# Redesigning a nanobody against a bacterial cupin domain

The target is an (S)-ureidoglycine aminohydrolase cupin domain-containing protein from Pseudomonadota.

Target sequence: MTDFQTFAHLASIDLGEPEPKPTSISGDQFEASTTLWTSPDGALEVGVWECTPGRFTASRETNSETCHIVSGRVSLHGPDGRSEDVGPGEMLVLPKGWKGEWTIHEKTRKLYILHFEA

Starting nanobody, numbered sequentially along the chain: QLQLVESGGGLVQPGGSLRLSCEASGFTSSLKLMGWYRQAPGKQRELVAYIRIEGFTNYADSVKGRFTISRDNAKNTVYLQMNSLRPEDTAIYYCAKLGPDSDTEYNDYWGKGTPVTVSS

Predicted complex (target, then binder):
């Protein structure tokens, strides 16, 4: 396909059945996601994700991730001890190699872009 | 039940070649991201190569040009062709299933490993 694609209603798109978040350290968090688009070579993936409140560990060994917070509020906890809140209309970038934690303060939905670098 | 089974390891002389295989079974979802890790004695496990279901590949600098990762999606099998082997490539090689949105550490499913020894 060599034409443009559009995706409406990111805040309300159906993400399917939530499942337990495997990396949750605070308790029973649930997450759901759907892939909207993947580049033909697989180097880029765009999707929507949602997660319930709690704290989880994360790392980005194979790829970077760019996120736009559609709704909710999170805190990122970096490897150097820095923490920062990110809320609706804001974005964040996790570079390849990043390792840290997220706190989900209220049910949070994000648009994400994964970039797998050659 | 979920399994990753590695094979193809062995003893080989420097400059030789080996082909590792990893067969996945029992998984109901697509295996979007698969990879090979290795762990040498006394060292931490390191990522060697990965491949996405769409065919995107990536290699550690130490193996670029010598190793080739590939997959047969119909067989749920991932391969690692290792050419021009060096003593530094001596390690146990592990196949891993990697999660689509997160790091390997929590969505990892690991095989038991297949040992590779490169020695004259």
């Amino acid at each position: 396909m060599t034409d443009f694609q559009t995706f409406a209603h990111l805040a309300s798109i159906d993400l399917g059945e939530p499942e337990p978040k495997p990396t949750s350290i605070s308790g029973d968090q649930f997450e759901a996601s759907t892939t909207l688009w993947t580049s033909p070579d697989g180097a880029l993936e765009v999707g929507v994700w949602e997660c319930t409140p709690g704290r989880f560990t994360a790392s980005r060994e194979t790829n970077s991730e760019t996120c736009h917070i559609v709704s909710g509020r999170v805190s990122l906890h970096g490897p150097d001890g820095r923490s920062e809140d990110v809320g609706p209309g804001e974005m964040l970038v996790l570079p390849k190699g990043w390792k840290g934690e997220w706190t989900i303060h209220e049910k949070t939905r994000k648009l994400y872009i994964l970039h797998f670098e050659a | 039940q979920l399994q990753l089974v590695e094979s193809g390891g062995g003893l080989v002389q420097p400059g030789g070649s080996l082909r590792l295989s990893c067969e996945a079974s029992g998984f109901t979802s697509s295996l979007k991201l698969m990879g090979w890790y290795r762990q040498a004695p006394g060292k931490q496990r390191e990522l060697v190569a990965y491949i996405r279901i769409e065919g995107f590949t990536n290699y550690a600098d130490s193996v670029k040009g010598r190793f080739t990762i590939s997959r047969d999606n119909a067989k749920n099998t991932v391969y690692l062709q290792m050419n021009s082997l060096r003593p530094e490539d001596t390690a146990i090689y592990y196949c891993a299933k990697l999660g689509p949105d997160s790091d390997t550490e929590y969505n990892d499913y690991w095989g038991k490993g297949t040992p590779v020894t490169v020695s004259s």

All structures and binding outcomes here are computed predictions, not measurements.

## 1. Y50Q + N58K

Y50Q + N58K, both in CDR2, comes out far behind the starting design in the prediction. Originally, binder Tyr50 rests against target Thr62 and Phe116 and hydrogen-bonds to the Thr62 backbone, while binder Asn58 bonds to the backbone of target Glu117. The candidate gives up both side chains and has no reliable pose, so the start remains the current lead.

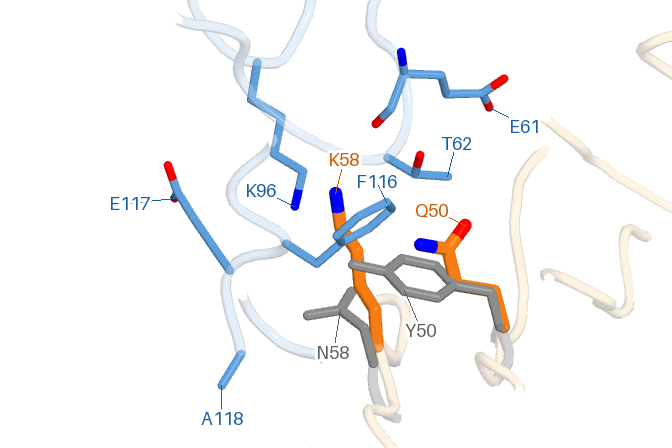
Y50Q + N58K on the earlier pose near target Thr62, Phe116 and Glu117, with old side chains gray, new ones orange and target residues blue. Throughout, dashed lines are the polar contacts of just the one model drawn; some don't hold up in repeat predictions, and the text doesn't count them.

## 2. Y50T + F56V

The calculation strongly disfavors Y50T + F56V. In the lead, binder Phe56 covers target Gly42, Ala43 and Phe116 through Ala118, next to the patch under binder Tyr50. Small branched side chains probably cannot fill the space of two rings, and no convincing complex emerges.

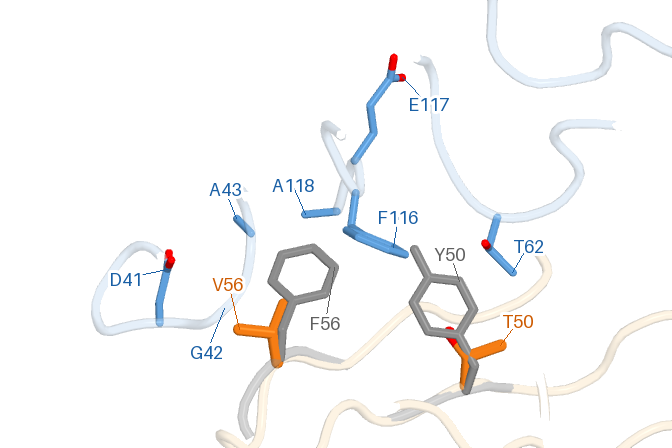
Y50T + F56V on the earlier pose, beside target Gly42, Thr62 and Phe116.

## 3. S102P + D103S

In CDR3, S102P + D103S brings a predicted gain and becomes the current lead. The old residues only graze target Ser59 and Arg60. Now Pro102 nestles against target Ser33, Trp49 and Tyr112, while Ser103 hydrogen-bonds to target Lys21 and touches Trp49 and the target's own Phe56. Both bond to Arg60 through their backbones.

Proline restricts the backbone and may help seat the loop, though the two replacements cannot be separated. Binder Tyr37 loses its hydrogen bond to target Glu61 along the way.

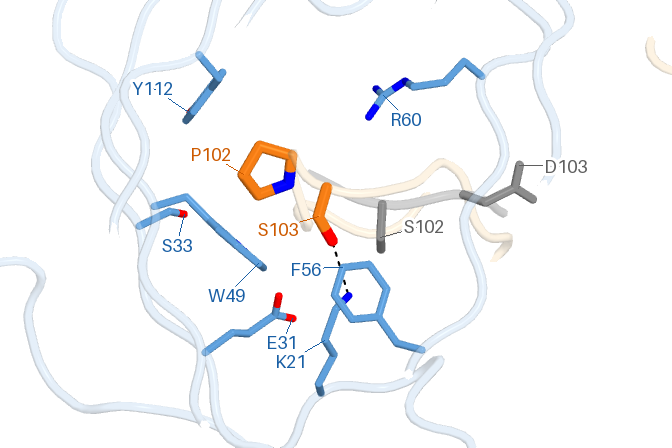
S102P + D103S in the new pose, among target Lys21, Trp49, Arg60 and Tyr112.

## 4. E54M + N58R

E54M + N58R is a large predicted loss. The lead sets Glu54 against target Thr38 and Gly42, and Asn58 against target Glu117 and Ala118. Arginine may be too long to reproduce asparagine's bond to the target backbone, but there is no dependable pose to check.

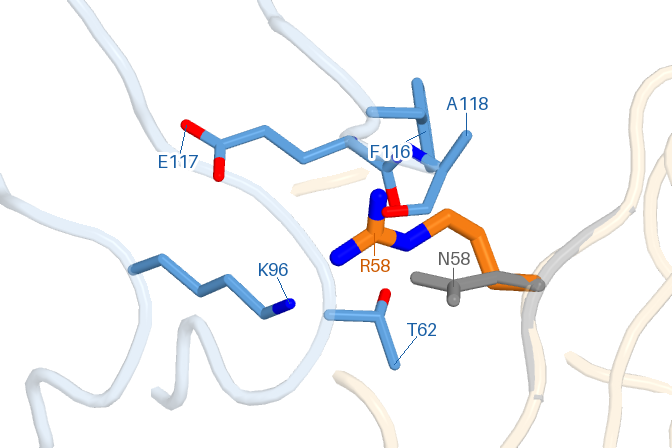
N58R on the earlier pose, near target Lys96, Glu117 and Ala118.

## 5. E54K + Y106E

E54K + Y106E is predicted to be very harmful. It reverses a charge beside target Thr38 and Gly42 and removes the binder ring lying on target Pro22 and Thr23. Either change could explain why the candidate cannot be placed with confidence.

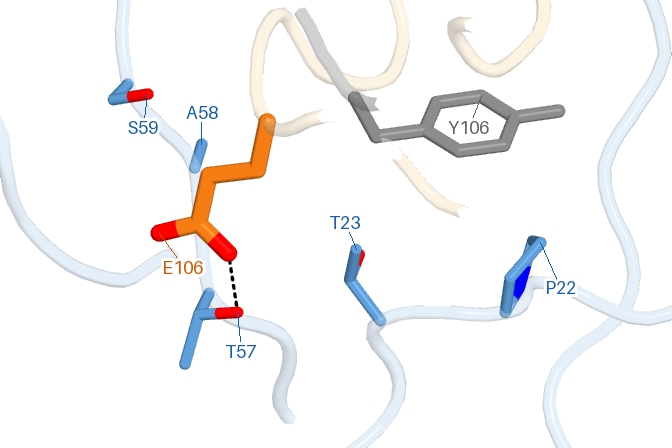
Y106E beside target Pro22 and Thr23.

## 6. K32N + R52L

With K32N + R52L, the design falls far behind in the prediction. Binder Lys32 and Arg52 both form salt bridges with target Glu45 in the lead, and hydrogen-bond to target Thr35 and the Gly42 backbone, respectively. Neutral replacements deprive Glu45 of both positive partners, a plausible reason why the pose becomes uncertain.

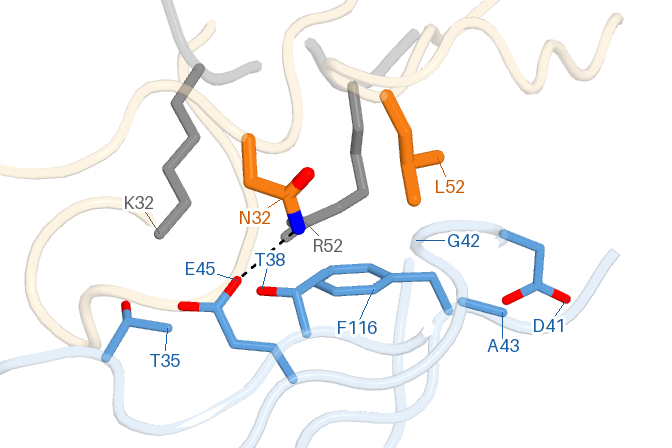
K32N + R52L around target Thr35, Gly42 and Glu45.

## 7. L33M + S103D + E105D

The calculation favors L33M + S103D + E105D, and all three are carried forward. Binder Met33 reaches target Thr62 and Phe116, where leucine only brushes Phe116 in the previous lead. Asp103 forms a salt bridge with target Lys21 and a hydrogen bond to Trp49. Asp105 keeps glutamate's hydrogen bonds and adds a salt bridge with target Arg60, while binder Tyr37 regains target Glu61.

Together, these additions seem to outweigh placing the two aspartates near the negative charges of target Glu31 and Glu61.

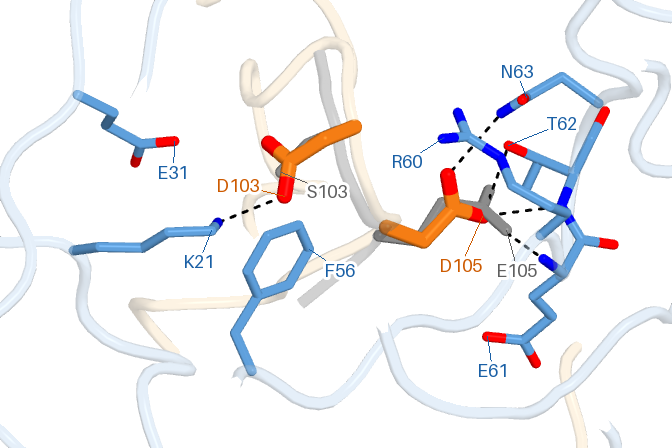
S103D + E105D among target Lys21, Glu31, Arg60 and Glu61.

## 8. Y50L + D105K

A large predicted loss follows from Y50L + D105K. Leucine removes the ring facing target Thr62 and Phe116, and lysine puts a positive charge where binder Asp105 pairs with target Arg60. Poorer packing and repulsion are both possible, but the modelled complex is too uncertain to tell.

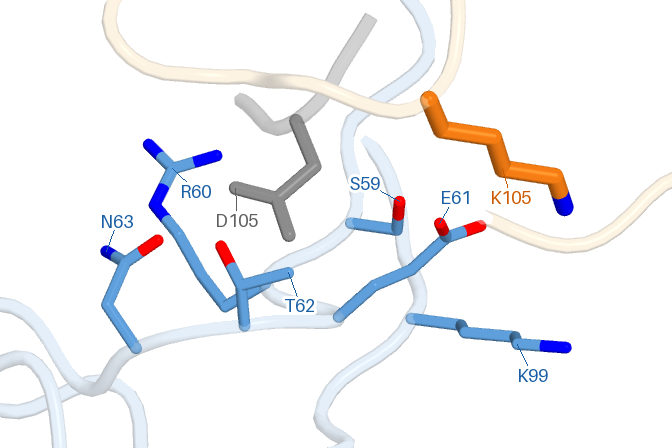
D105K beside target Ser59 through Asn63.

## 9. S29F + D103N

S29F + D103N is heavily disfavored by the calculation. Binder Ser29 has no consistent target contact, and asparagine cannot keep the salt bridge from binder Asp103 to target Lys21. Yet an earlier lead manages with neutral Ser103, so the contacts do not fully explain the lack of a credible pose.

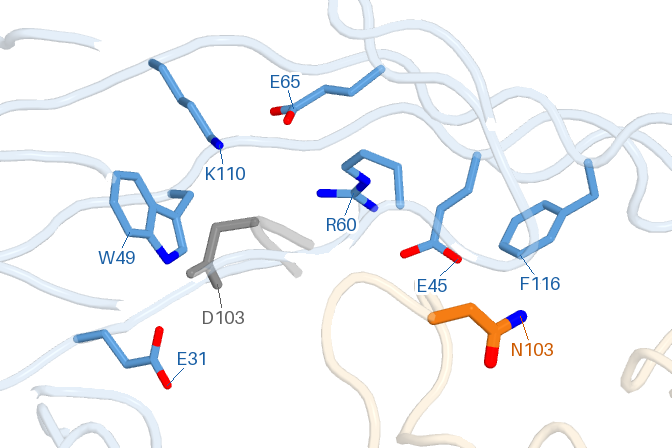
D103N on the earlier pose, near target Glu31, Trp49 and Arg60.

## 10. E54S + D101M

E54S + D101M comes out behind in the prediction. Binder Met101 turns a like-charge encounter with target Glu31 into a packing contact, which looks useful. But the short Ser54 hardly reaches target Thr38 and Gly42. Binder Lys32 also loses its salt bridge to target Glu45, and binder Arg52 its bond to Gly42. These losses probably outweigh any relief of repulsion.

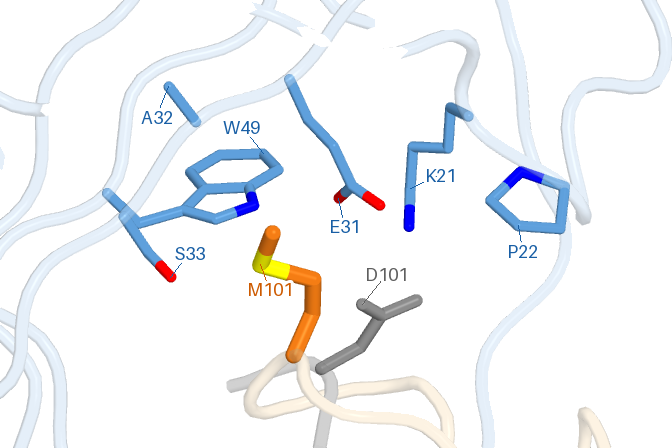
D101M near target Lys21, Glu31 and Trp49.

## 11. M33L + N58D + T104D

M33L + N58D + T104D is predicted to do substantial harm. Binder Asp58 gains a salt bridge with target Lys96, and Asp104 an extra hydrogen bond to target Ser59. Against that, position 58 loses its bond to the target Glu117 backbone, Leu33 misses target Thr62, and binder Tyr37 stops packing against target Glu61.

The contacts alone do not explain so large a drop. The cost of stripping water from two new carboxylates may contribute.

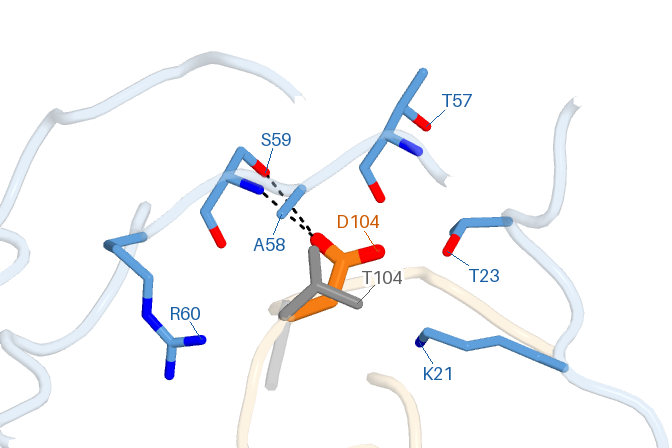
T104D beside target Ala58, Ser59 and Arg60.

## 12. K32A + N58R

The prediction puts K32A + N58R far behind the current lead. Alanine cannot supply lysine's salt bridge to target Glu45, and arginine again displaces the asparagine bonded to target Glu117. No trustworthy pose results, and either replacement could be responsible.

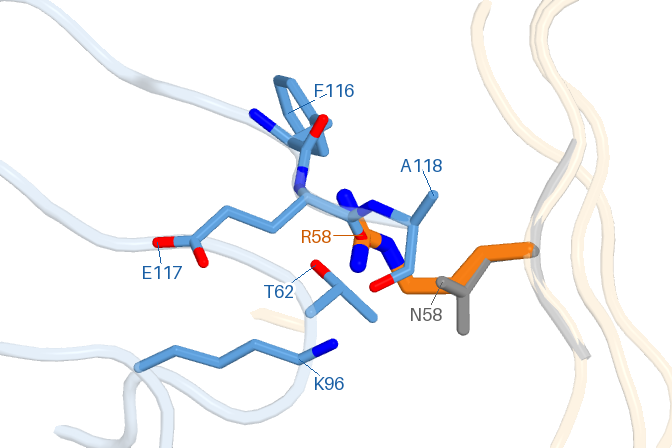
N58R on the earlier pose, facing target Phe116, Glu117 and Ala118.

## 13. Y50F + D103Y

Y50F + D103Y comes out ahead in the prediction and takes over as the current lead. Binder Phe50 gives up the hydroxyl's hydrogen bond but keeps its ring against target Thr62 and Phe116. Tyr103 lies against target Trp49 and Arg60 and hydrogen-bonds to Lys110, shedding both the Lys21 salt bridge and the like charge near Glu31.

The neighboring residues change partners too. Binder Thr104 now bonds to target Thr62 and Asn63 and touches Phe116, while binder Asp105 sits at target Ala58 and Ser59. The gain may reflect this new fit of CDR3 as a whole.

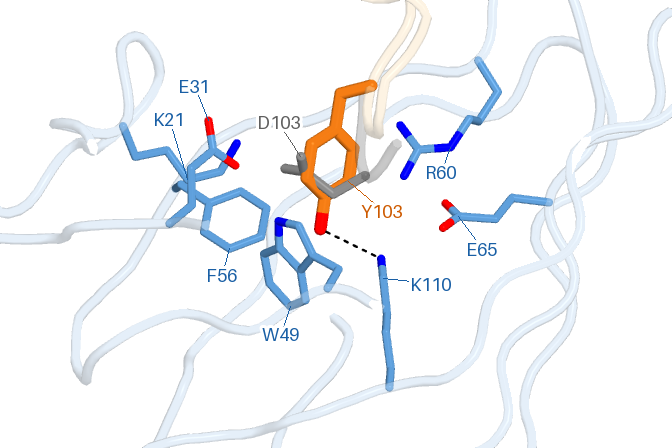
D103Y among target Trp49, Arg60 and Lys110.

## 14. T104N + Y106V

T104N + Y106V gives a predicted loss. Binder Asn104 lacks threonine's contacts with target Thr62, Asn63 and Phe116 and only skims the surface elsewhere. The smaller Val106 keeps target Thr23 but no longer covers Pro22. Both changes thin the interface, so both may contribute.

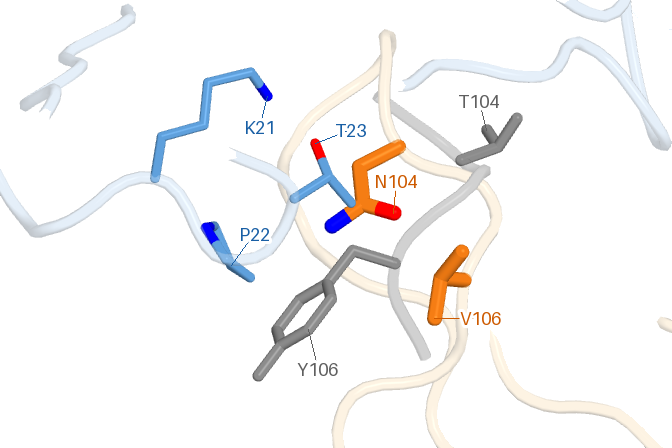
T104N + Y106V in the new pose, near target Lys21, Pro22 and Thr23.

## 15. Y103D + T104N + Y106V

The calculation disfavors Y103D + T104N + Y106V. Binder Asp103 recovers its salt bridge to target Lys21, but sits near Glu31 again and lacks tyrosine's bond to Lys110. Asn104 bonds to the backbone of target Thr57 and Ser59, and Val106 scarcely meets target Thr23. The recovered polar contacts apparently do not make up for those surrendered.

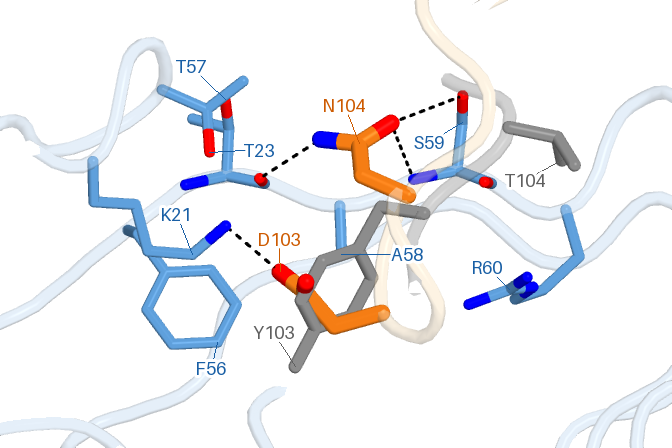
Y103D + T104N beside target Lys21, Thr57, Ser59 and Arg60.

## 16. F50Y + T104N

F50Y + T104N is predicted to be harmful. Binder Tyr50 restores its bond to the target Thr62 backbone, but Asn104 loses hold of target Thr62, Asn63 and Phe116, and binder Asp105 lets go of target Ser59. Three unfavorable candidates now share T104N, which suggests that threonine matters, although that replacement is never tested alone.

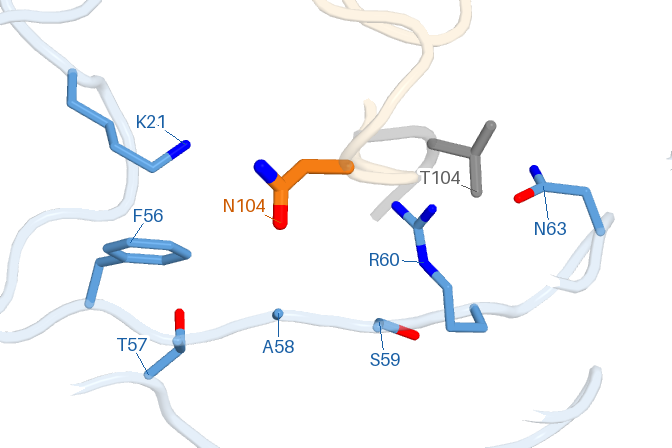
T104N near target Ser59, Arg60 and Asn63.

## 17. Y103T + D105I

Y103T + D105I produces a steep predicted loss. Threonine is probably too short to cover target Trp49 and reach Lys110, while isoleucine puts a hydrophobic group where aspartate bonds to the target Ser59 backbone. These are inferences from the lead, since the candidate's placement is unreliable.

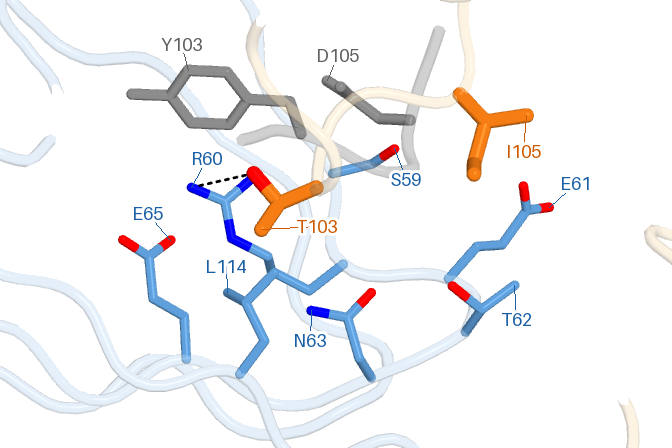
Y103T + D105I near target Ser59, Arg60 and Glu65.

## 18. F50T + R52Y

F50T + R52Y is strongly disfavored by the calculation. It removes the ring against target Thr62 and Phe116 together with a positive partner for target Glu45. A new ring at binder position 52 seems no substitute, and no well-defined complex is predicted.

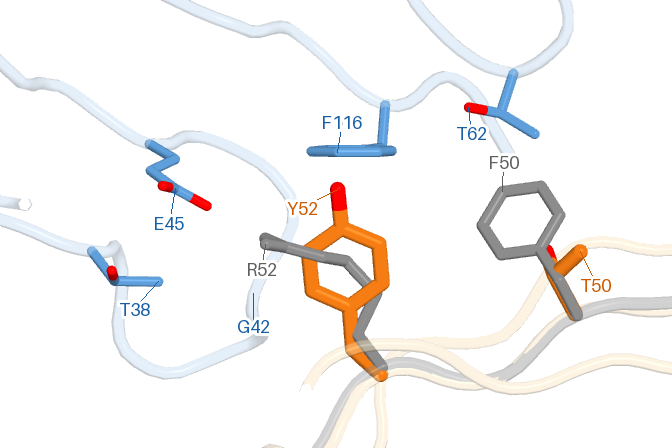
F50T + R52Y on the earlier pose, among target Glu45, Thr62 and Phe116.

## What this target wants from a binder

The best design is candidate 13, far ahead of the start in the prediction. Relative to the starting nanobody, it carries L33M + Y50F + S102P + D103Y + E105D.

Final sequence: QLQLVESGGGLVQPGGSLRLSCEASGFTSSLKMMGWYRQAPGKQRELVAFIRIEGFTNYADSVKGRFTISRDNAKNTVYLQMNSLRPEDTAIYYCAKLGPDPYTDYNDYWGKGTPVTVSS

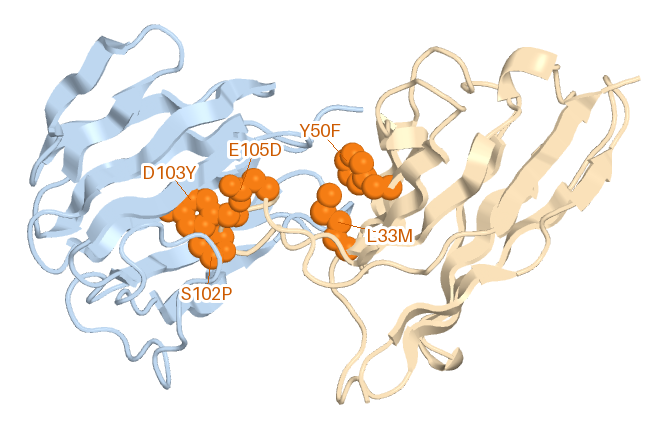
The final complex, with the target pale blue, the binder pale orange and side chains that differ from the start as orange spheres.

Because every candidate combines replacements, preferences at single positions are inferences. Around target Thr62 and Phe116, the predictions favor broad hydrophobic cover from binder Met33, an aromatic ring at 50 and Phe56. The hydroxyl at 50 appears dispensable. They also favor positive Lys32 and Arg52 facing target Glu45, Glu54 reaching target Thr38 and Gly42, and neutral Asn58 bonding to the target Glu117 backbone. Framework Tyr37 and Leu47 rest against target Glu61 but are never varied.

In CDR3, the favored arrangement puts rigid Pro102 and aromatic Tyr103 against target Trp49, with Thr104 bonding to target Thr62 and Asn63. A short acidic Asp105 meets target Ser59, and the ring of binder Tyr106 covers target Pro22 and Thr23.

The predictions argue against combinations that remove the binder's rings at 50, 56 or 106, neutralize 32 or 52, put a charge at 58, replace Thr104 or drop the acid at 105. An added salt bridge is no guarantee of a predicted gain when existing packing and backbone hydrogen bonds are lost with it.